The antibody Fv studied here covers a largely helical patch on a DUF1858 domain-containing protein from Desulfitobacterium. The patch is built around a glycine- and tyrosine-containing stretch, with aliphatic side chains beside it and basic ones at its edges.

Target sequence: MVNINSLMKYGDVLKQYPQLKPLFRRLGIPVSGCGIYYLLDMTLDQLAQRYNLATETLLKVLQRGY

Starting Fv: VH: QVQLPESGPRLVKPSETLSLTCSVSGESINNEYSDWTWIRQHPGKGLEWIGNIHYDGRTAYSPSLKTRLTISIDTSKNQFYLRLNSATAADTAVYYCARFFDEDSDDDDTIIYIAVWGQGTTVTVSS VL: DIVMTQSPLSLPVTPGEPASISCRSSQSLVDFRGYNRLDWYLQKPGQSPQLLIYLASNRASGVPDRFSGSGSGTYFTLKISRVEAEDVGVYYCMQAVGKLFTFGQGTKVEIK

Modelled complex:
Amino acid sequence: MVNINSLMKYGDVLKQYPQLKPLFRRLGIPVSGCGIYYLLDMTLDQLAQRYNLATETLLKVLQRGY
Amino acid sequence: QVQLPESGPRLVKPSETLSLTCSVSGESINNEYSDWTWIRQHPGKGLEWIGNIHYDGRTAYSPSLKTRLTISIDTSKNQFYLRLNSATAADTAVYYCARFFDEDSDDDDTIIYIAVWGQGTTVTVSS
Amino acid sequence: DIVMTQSPLSLPVTPGEPASISCRSSQSLVDFRGYNRLDWYLQKPGQSPQLLIYLASNRASGVPDRFSGSGSGTYFTLKISRVEAEDVGVYYCMQAVGKLFTFGQGTKVEIK
Repeated sequence: MVNINSLMKYGDVLKQYPQLKPLFRRLGIPVSGCGIYYLLDMTLDQLAQRYNLATETLLKVLQRGY
Repeated sequence: QVQLPESGPRLVKPSETLSLTCSVSGESINNEYSDWTWIRQHPGKGLEWIGNIHYDGRTAYSPSLKTRLTISIDTSKNQFYLRLNSATAADTAVYYCARFFDEDSDDDDTIIYIAVWGQGTTVTVSS
Repeated sequence: DIVMTQSPLSLPVTPGEPASISCRSSQSLVDFRGYNRLDWYLQKPGQSPQLLIYLASNRASGVPDRFSGSGSGTYFTLKISRVEAEDVGVYYCMQAVGKLFTFGQGTKVEIK
């Protein structure tokens, strides 16, 4: 189980928890591409808003790990 | 085949705005895996990165040019643009557009990496 | 801003000789995923630059085996095992860590 919150940055989450990449992919959130560097400084709250997800839903999926 | 012809005036007067267009063919500019890039090369000198734009309009600019620099994109025309205000003789260079593509595979973390450059266009800033 | 320093800046070679070019960065080029975001480009006389090596060690499509890249972190090397006449030109390293790119100064490779 991972320990994350909505204020953590996407890039830091991917670095600390690389096992979460498949979950982000399944949620439709990019994990690759040159443009990802424009997302890495977003908080998880900002990232959820960009991809039309409730922040609570995103955190629940990520914290369960699958 | 992706092609990236540069176009715009070859002569710019000092203090005027240097404006160039990169016309992208063979690939849609609306691509989340690509950065669309401007690079220049001064006479007899090396390559200098100017800036990038992503399809959604987010930009990254060279700190040395940032105050004069605007890069923009028009996905409906499949083009992106360079504007450099207050041109001086120091802006005389060959200007290239380029595409940097970076995608990893969902299944095995393999990286697909492509870099394609235009032919370059010479811009002279002189009275 | 990451400073990229190439050595040597000029490299005369005899055909058939090996050649080695180094590139040093002021900061680590390891990205958030653990890849060394360092490319090598060749600009042949009168041409646009072309990609030789990406992510420090991977040859781009169509690049001959005589080109190899190595290194990690802040120090990188491009090697040509046996220089050929078609290999003349200026070689550039480029860092692509994060949103800002930086080129090295270039290394001019010439026959003799």

All structures and binding effects are computed, not measured, and may be mistaken. Binder residues carry the prefix H: or L: and are numbered sequentially along each chain; target residues have no prefix. Each design is compared with the parent sequence, the best so far, and its mutations are kept only where stated.

## Design 1: H:S34A

H:Ser34, in CDR-H1, only grazes Cys34. With alanine here, predicted affinity is essentially unchanged. The new residue makes no persistent contact, and the serine hydroxyl appears dispensable.

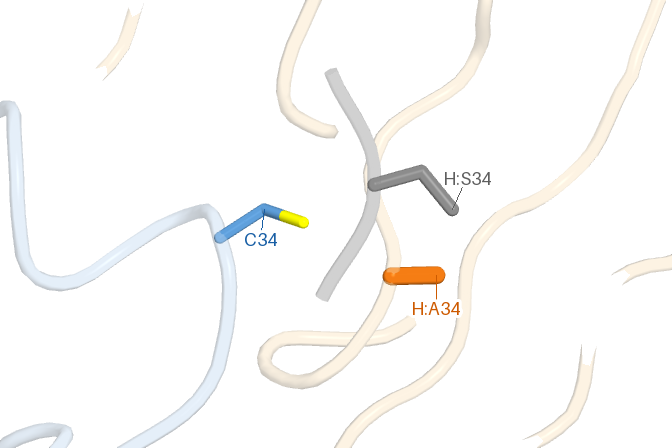
H:S34A beside Cys34, with the old side chain in gray, the new one in orange and the target in blue. Only one of the repeated predictions is pictured each time, with dashes for its possible hydrogen bonds; the text goes by what most predictions agree on, which may be fewer bonds.

## Design 2: H:D109L/L:F32Q

H:Asp109 has no lasting contact, whereas L:Phe32 in CDR-L1 rests against Leu14, Ile36, Tyr37 and Leu40. Predicted binding is weaker, and the complex cannot be placed reliably. Polar glutamine probably suits that hydrophobic patch poorly, although the mutations are not tested separately.

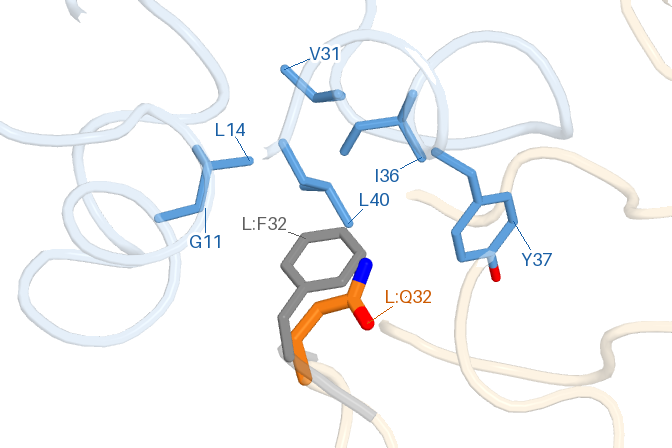
L:F32Q with Leu14, Ile36, Tyr37 and Leu40.

## Design 3: H:D56Y

H:Asp56, in CDR-H2, forms a salt bridge with Arg50. The tyrosine variant is less likely to bind, by the model, and has no dependable docking geometry. Either the lost charge or the added bulk could be responsible.

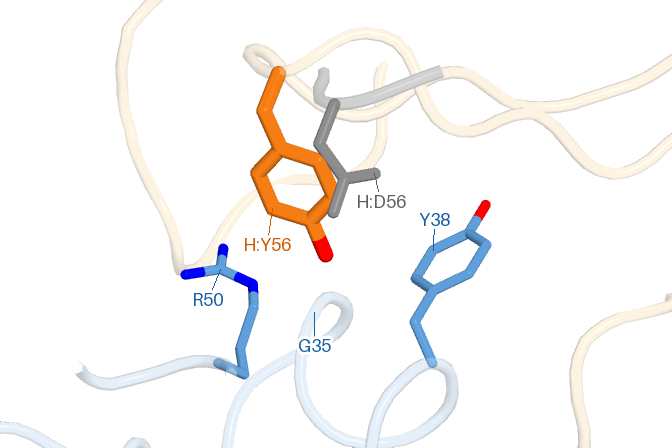
H:D56Y near Gly35, Tyr38 and Arg50.

## Design 4: H:D109W

H:Asp109, in CDR-H3, does not engage the target. Replacing it with tryptophan leaves predicted affinity about level. The indole finds no partner, though H:Asp108 gains a salt bridge to Lys21. This tolerance points to L:F32Q as the likelier problem in design 2.

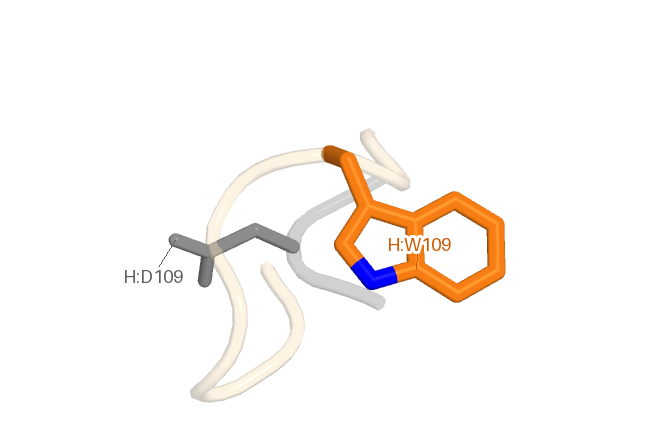
H:D109W, with the old binder laid onto the new pose and no target residue near enough to draw.

## Design 5: H:F100R/L:F32Y/L:L100F

H:Phe100 brushes Cys34, L:Phe32 occupies the hydrophobic patch, and L:Leu100 has no stable contact. Predicted affinity rises, and this design becomes the parent sequence.

H:Arg100 lies against Cys34 and Tyr37, while L:Phe100 stays clear of the target. L:Tyr32 contacts Gly11, Leu14, Ile36 and Leu40 and hydrogen-bonds to the Val31 backbone. Arginine can lay its long side chain along an aromatic ring, and tyrosine adds a polar anchor while keeping a nonpolar face, but no single mutation can be credited. The H:Asp56 salt bridge to Arg50 disappears, so it seems inessential.

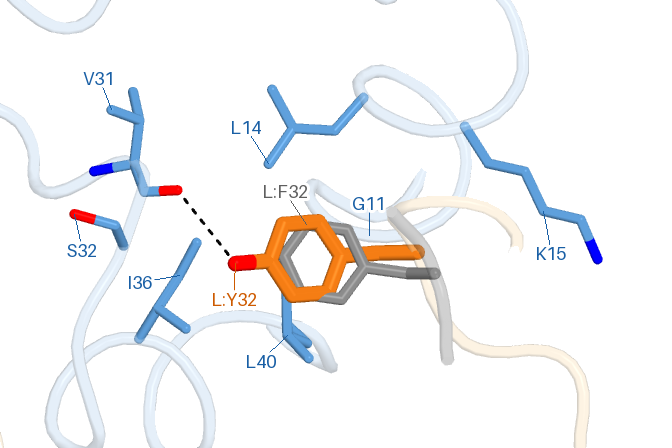
L:F32Y among Gly11, Leu14, Val31, Ile36 and Leu40.

## Design 6: H:S34I/H:A60F

H:Ser34 and H:Ala60 make only glancing contact, with Cys34 and Tyr38 respectively. Enlarging both lowers predicted affinity. H:Ile34 remains marginal, while H:Phe60 reaches Tyr37 and Tyr38. L:Lys99 gains a salt bridge to Asp41, but both it and H:Arg100 lose their packing against Tyr37. The new ring may displace more useful contacts.

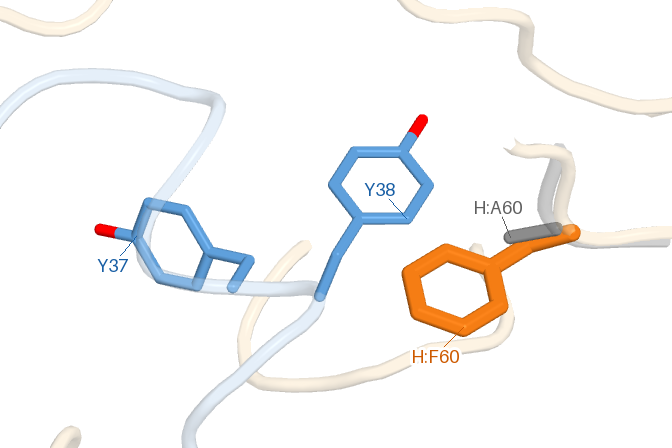
H:A60F next to Tyr37 and Tyr38.

## Design 7: H:F101D

H:Phe101, in CDR-H3, lightly touches Cys34. With aspartate, predicted binding is weaker. The light contact persists, H:Thr110 meets Gly33 and hydrogen-bonds to its backbone, and H:Ile112 reaches Cys34. However, H:Arg100 and L:Lys99 again come away from Tyr37, suggesting an unfavorable rearrangement of the loop.

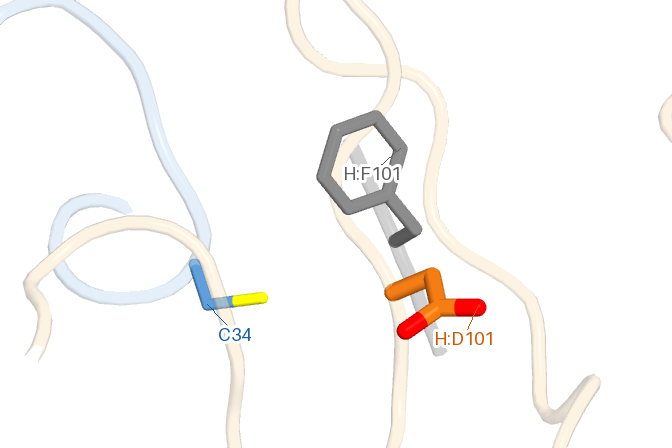
H:F101D beside Cys34.

## Design 8: H:Y33F/L:Y32F

H:Tyr33 skims Gly33 and Cys34, and L:Tyr32 fills the hydrophobic patch while bonding to Val31. Removing both hydroxyls makes little difference to predicted affinity. H:Phe33 still skims Cys34, and L:Phe32 covers Leu14, Ile36, Tyr37 and Leu40. The ring at L:32 therefore seems to matter more than its hydrogen bond.

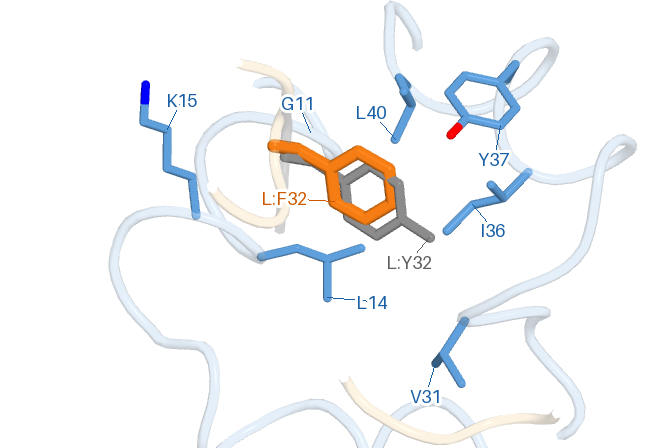
L:Y32F with Leu14, Val31, Ile36, Tyr37 and Leu40.

## Design 9: H:F101D/H:E103R

H:Phe101 sits at the margin of Cys34, and H:Glu103 has no regular partner on the target. Predicted affinity is much higher, and the pair enters the parent sequence.

H:Asp101 still only grazes Cys34 and H:Arg103 makes no sustained contact, so direct interactions do not explain the gain. Since H:F101D alone is unfavorable, the gain depends on H:E103R, by itself or in combination with the aspartate. A positive charge might help organize this very acidic loop.

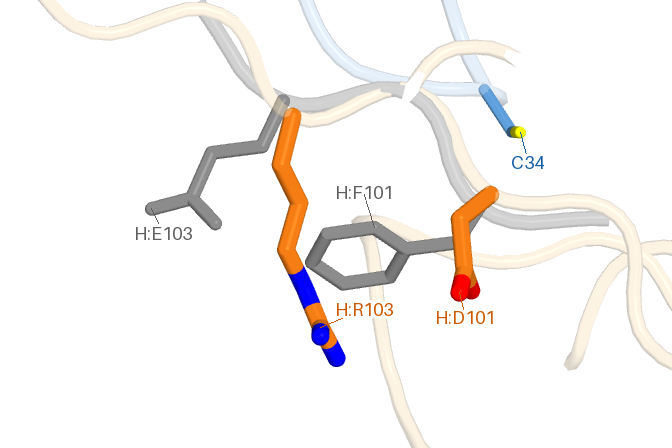
H:F101D/H:E103R, shown with Cys34.

## Design 10: H:Y113N

H:Tyr113, late in CDR-H3, makes no consistent contact with the target. The asparagine variant is more likely to bind, by the model, and becomes the parent sequence. H:Asn113 does not engage the target either, but H:Arg100 gains packing against Cys34. The effect is probably indirect, through the shape of the loop.

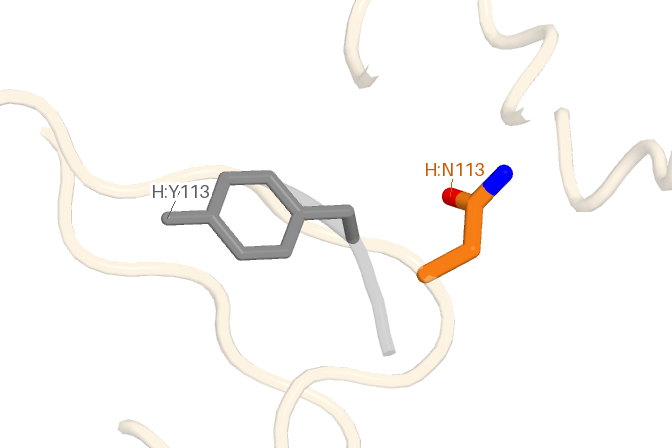
H:Y113N, with no target residue close enough to be shown.

## Design 11: H:T59M/H:I114M/L:A60F

H:Thr59 brushes Tyr38, while H:Ile114 and L:Ala60 have no steady partners. Predicted affinity falls sharply. The new residues are just as peripheral; elsewhere, L:Lys99 gains contact with Tyr38 and H:Asp102 loses its packing on Cys34. These shifts hardly account for so large a drop, which may reflect disturbed support for the loops.

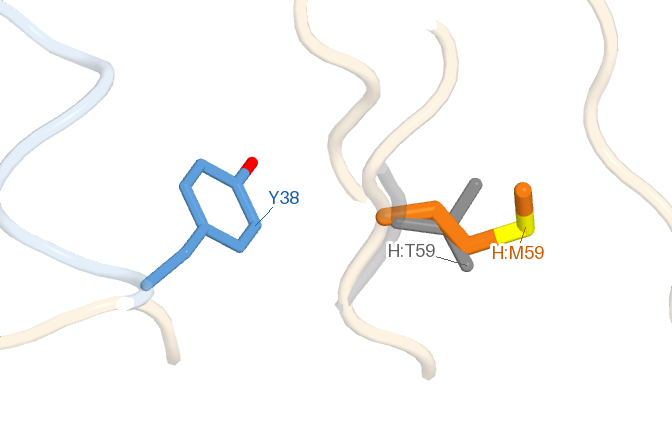
H:T59M near Tyr38.

## Design 12: H:D35G/H:T59I/L:D31E

H:Asp35 lies against Cys34 and Tyr38 and hydrogen-bonds to the latter. H:Thr59 and L:Asp31 just reach Tyr38 and Lys15, respectively. Predicted binding is weaker for this combination.

H:Gly35 retains only a faint contact with Cys34, and the other substituted positions stay marginal. New packing by L:Arg37 on Tyr37 and L:Lys99 on Tyr38 does not make up the difference. Losing the carboxylate that holds Tyr38 is a plausible cause, though it is not isolated.

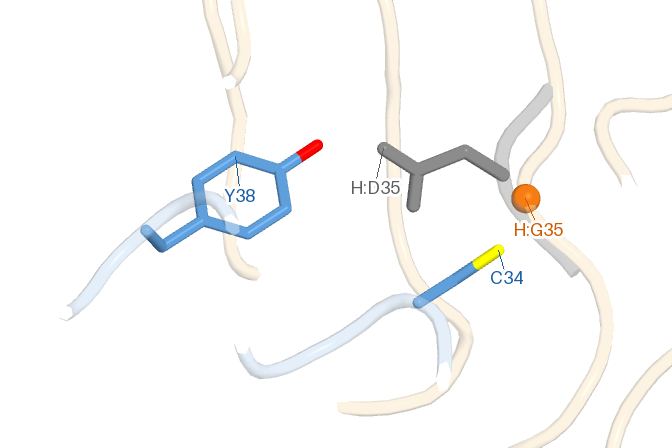
H:D35G with Cys34 and Tyr38.

## Design 13: L:R37A

L:Arg37, in CDR-L1, hydrogen-bonds to Tyr37. Predicted affinity holds roughly steady when it is shortened to alanine, which no longer reaches the target. The bonds from L:Arg33 to Tyr37 and from L:Tyr32 to Val31 also vanish, while L:Tyr32 settles against Tyr37. Packing may be substituting for these polar contacts.

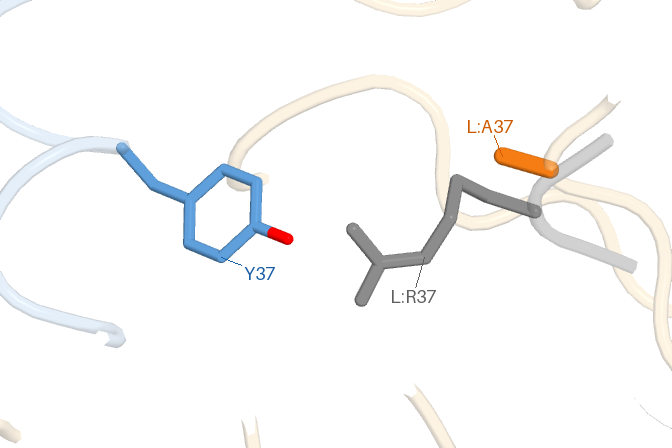
L:R37A beside Tyr37.

## Design 14: L:R37I

Isoleucine now replaces the same arginine, with its hydrogen bond to Tyr37. The design is about as likely to bind as the parent sequence, by the model. L:Ile37 makes no lasting contact, and H:Arg100 loses its packing on Cys34. Both substitutions at L:37 suggest that its hydrogen bond contributes little.

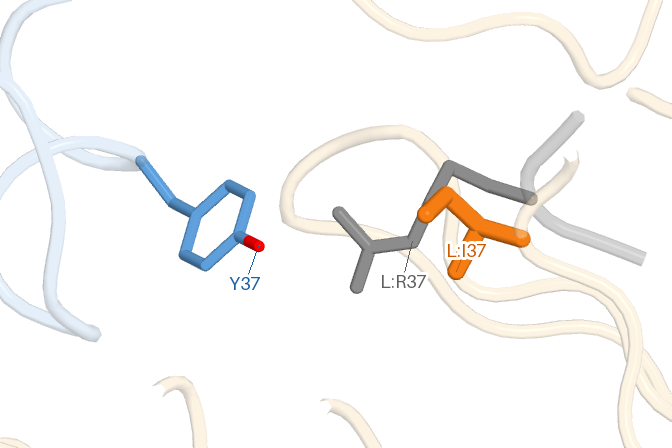
L:R37I beside Tyr37.

## Design 15: H:E32L/H:N52S/L:Y32R

H:Glu32 shares a main-chain hydrogen bond with Cys34, H:Asn52 grazes Tyr38, and L:Tyr32 covers Gly11, Leu14, Val31, Ile36 and Leu40. Predicted binding is far weaker, and no reliable complex emerges. Placing a charge in the hydrophobic patch is the most obvious liability, consistent with design 2, but the heavy-chain mutations may contribute.

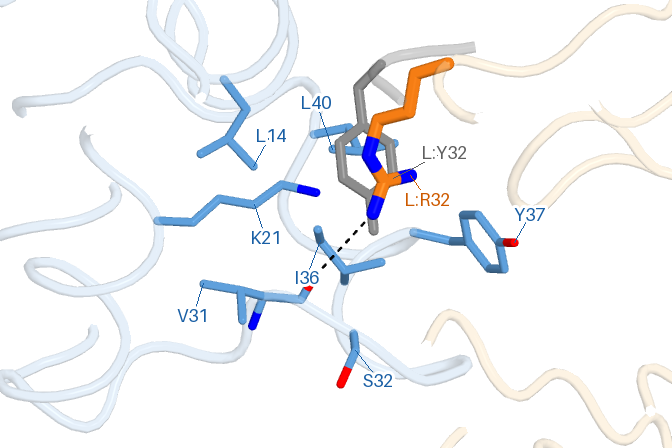
L:Y32R with Leu14, Val31, Ile36, Tyr37 and Leu40.

## Design 16: H:H54R/H:A60V/H:R100K

H:His54 fits against Cys34, Gly35 and Tyr38, H:Ala60 skims Tyr38, and H:Arg100 rests on Cys34 and Tyr37. Predicted affinity is much lower, and the binding geometry becomes uncertain. Arginine may be too long for the histidine's site, valine may crowd Tyr38, and lysine lacks the flat guanidinium group that suits an aromatic neighbor. Their contributions cannot be separated.

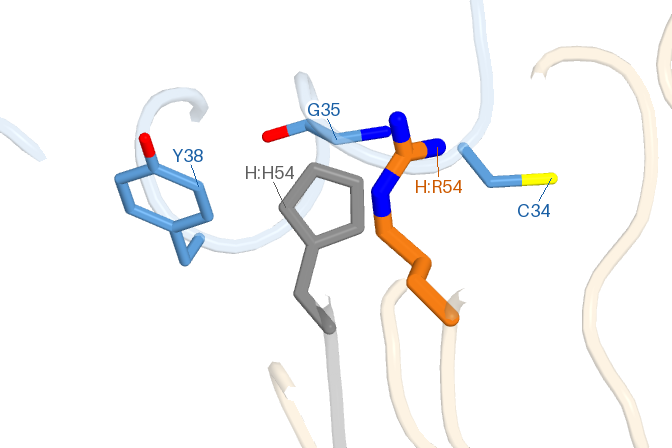
H:H54R near Cys34, Gly35 and Tyr38.

## Design 17: H:D108G/L:A60F

Neither H:Asp108 nor L:Ala60 maintains contact with the target. Predicted affinity stays about the same, and both new residues remain unengaged. L:A60F thus appears tolerated, making the heavy-chain methionines the likelier source of the loss in design 11.

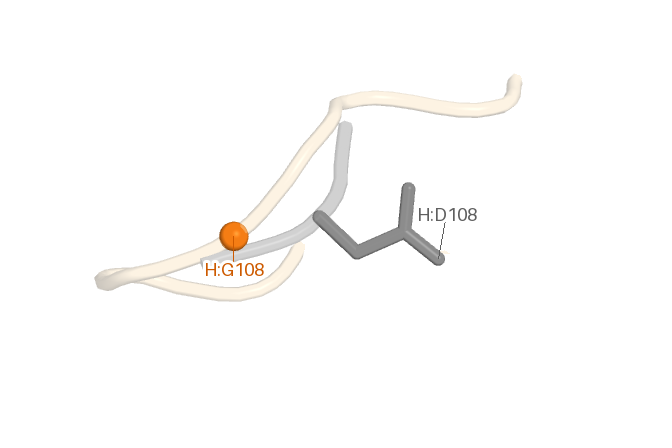
H:D108G, with no target residue within drawing range.

## The resulting binder

The best sequence is design 10, which carries H:F100R/H:F101D/H:E103R/H:Y113N/L:F32Y/L:L100F. Its predicted affinity is much higher than that of the starting Fv, and its interface is modelled with confidence.

Final Fv: VH: QVQLPESGPRLVKPSETLSLTCSVSGESINNEYSDWTWIRQHPGKGLEWIGNIHYDGRTAYSPSLKTRLTISIDTSKNQFYLRLNSATAADTAVYYCARRDDRDSDDDDTIINIAVWGQGTTVTVSS VL: DIVMTQSPLSLPVTPGEPASISCRSSQSLVDYRGYNRLDWYLQKPGQSPQLLIYLASNRASGVPDRFSGSGSGTYFTLKISRVEAEDVGVYYCMQAVGKFFTFGQGTKVEIK

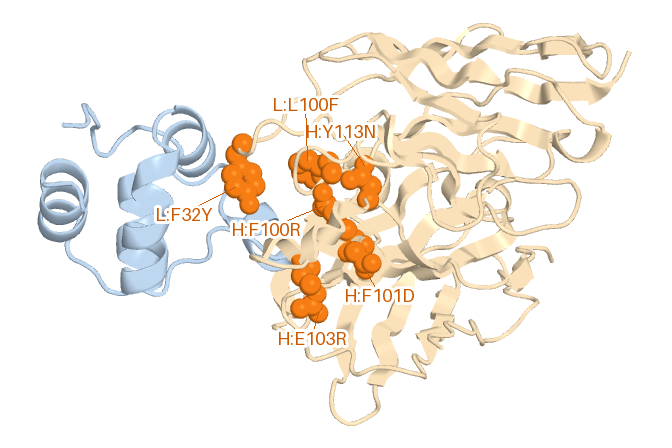
The final complex, with the target in pale blue, the binder in pale orange and the side chains that differ from the start as orange spheres.

## What the target asks of a binder

The predictions favor an aromatic ring, tyrosine or phenylalanine, at L:32 over Leu14, Ile36 and Leu40. They also favor close coverage of the stretch from Gly33 to Tyr38. In the final model, H:Arg100 and H:Asp102 lie against Cys34 and Tyr37, with the aspartate hydrogen-bonding to the tyrosine and L:Lys99 packing against it. H:Asp35 hydrogen-bonds to Tyr38, compact H:His54 and H:Arg58 rest on that ring, and the H:Glu32 backbone bonds to Cys34. Away from direct contact, CDR-H3 is favored with Asp101 accompanied by Arg103, and with Asn113.

H:109 and L:37 appear permissive. The predictions argue against tyrosine at H:56 and against H:F101D alone. Less certainly, because these changes come in combinations, they disfavor glutamine or arginine at L:32, loss of the H:Asp35 side chain, and larger residues at H:54, H:59 and H:60 around Tyr38.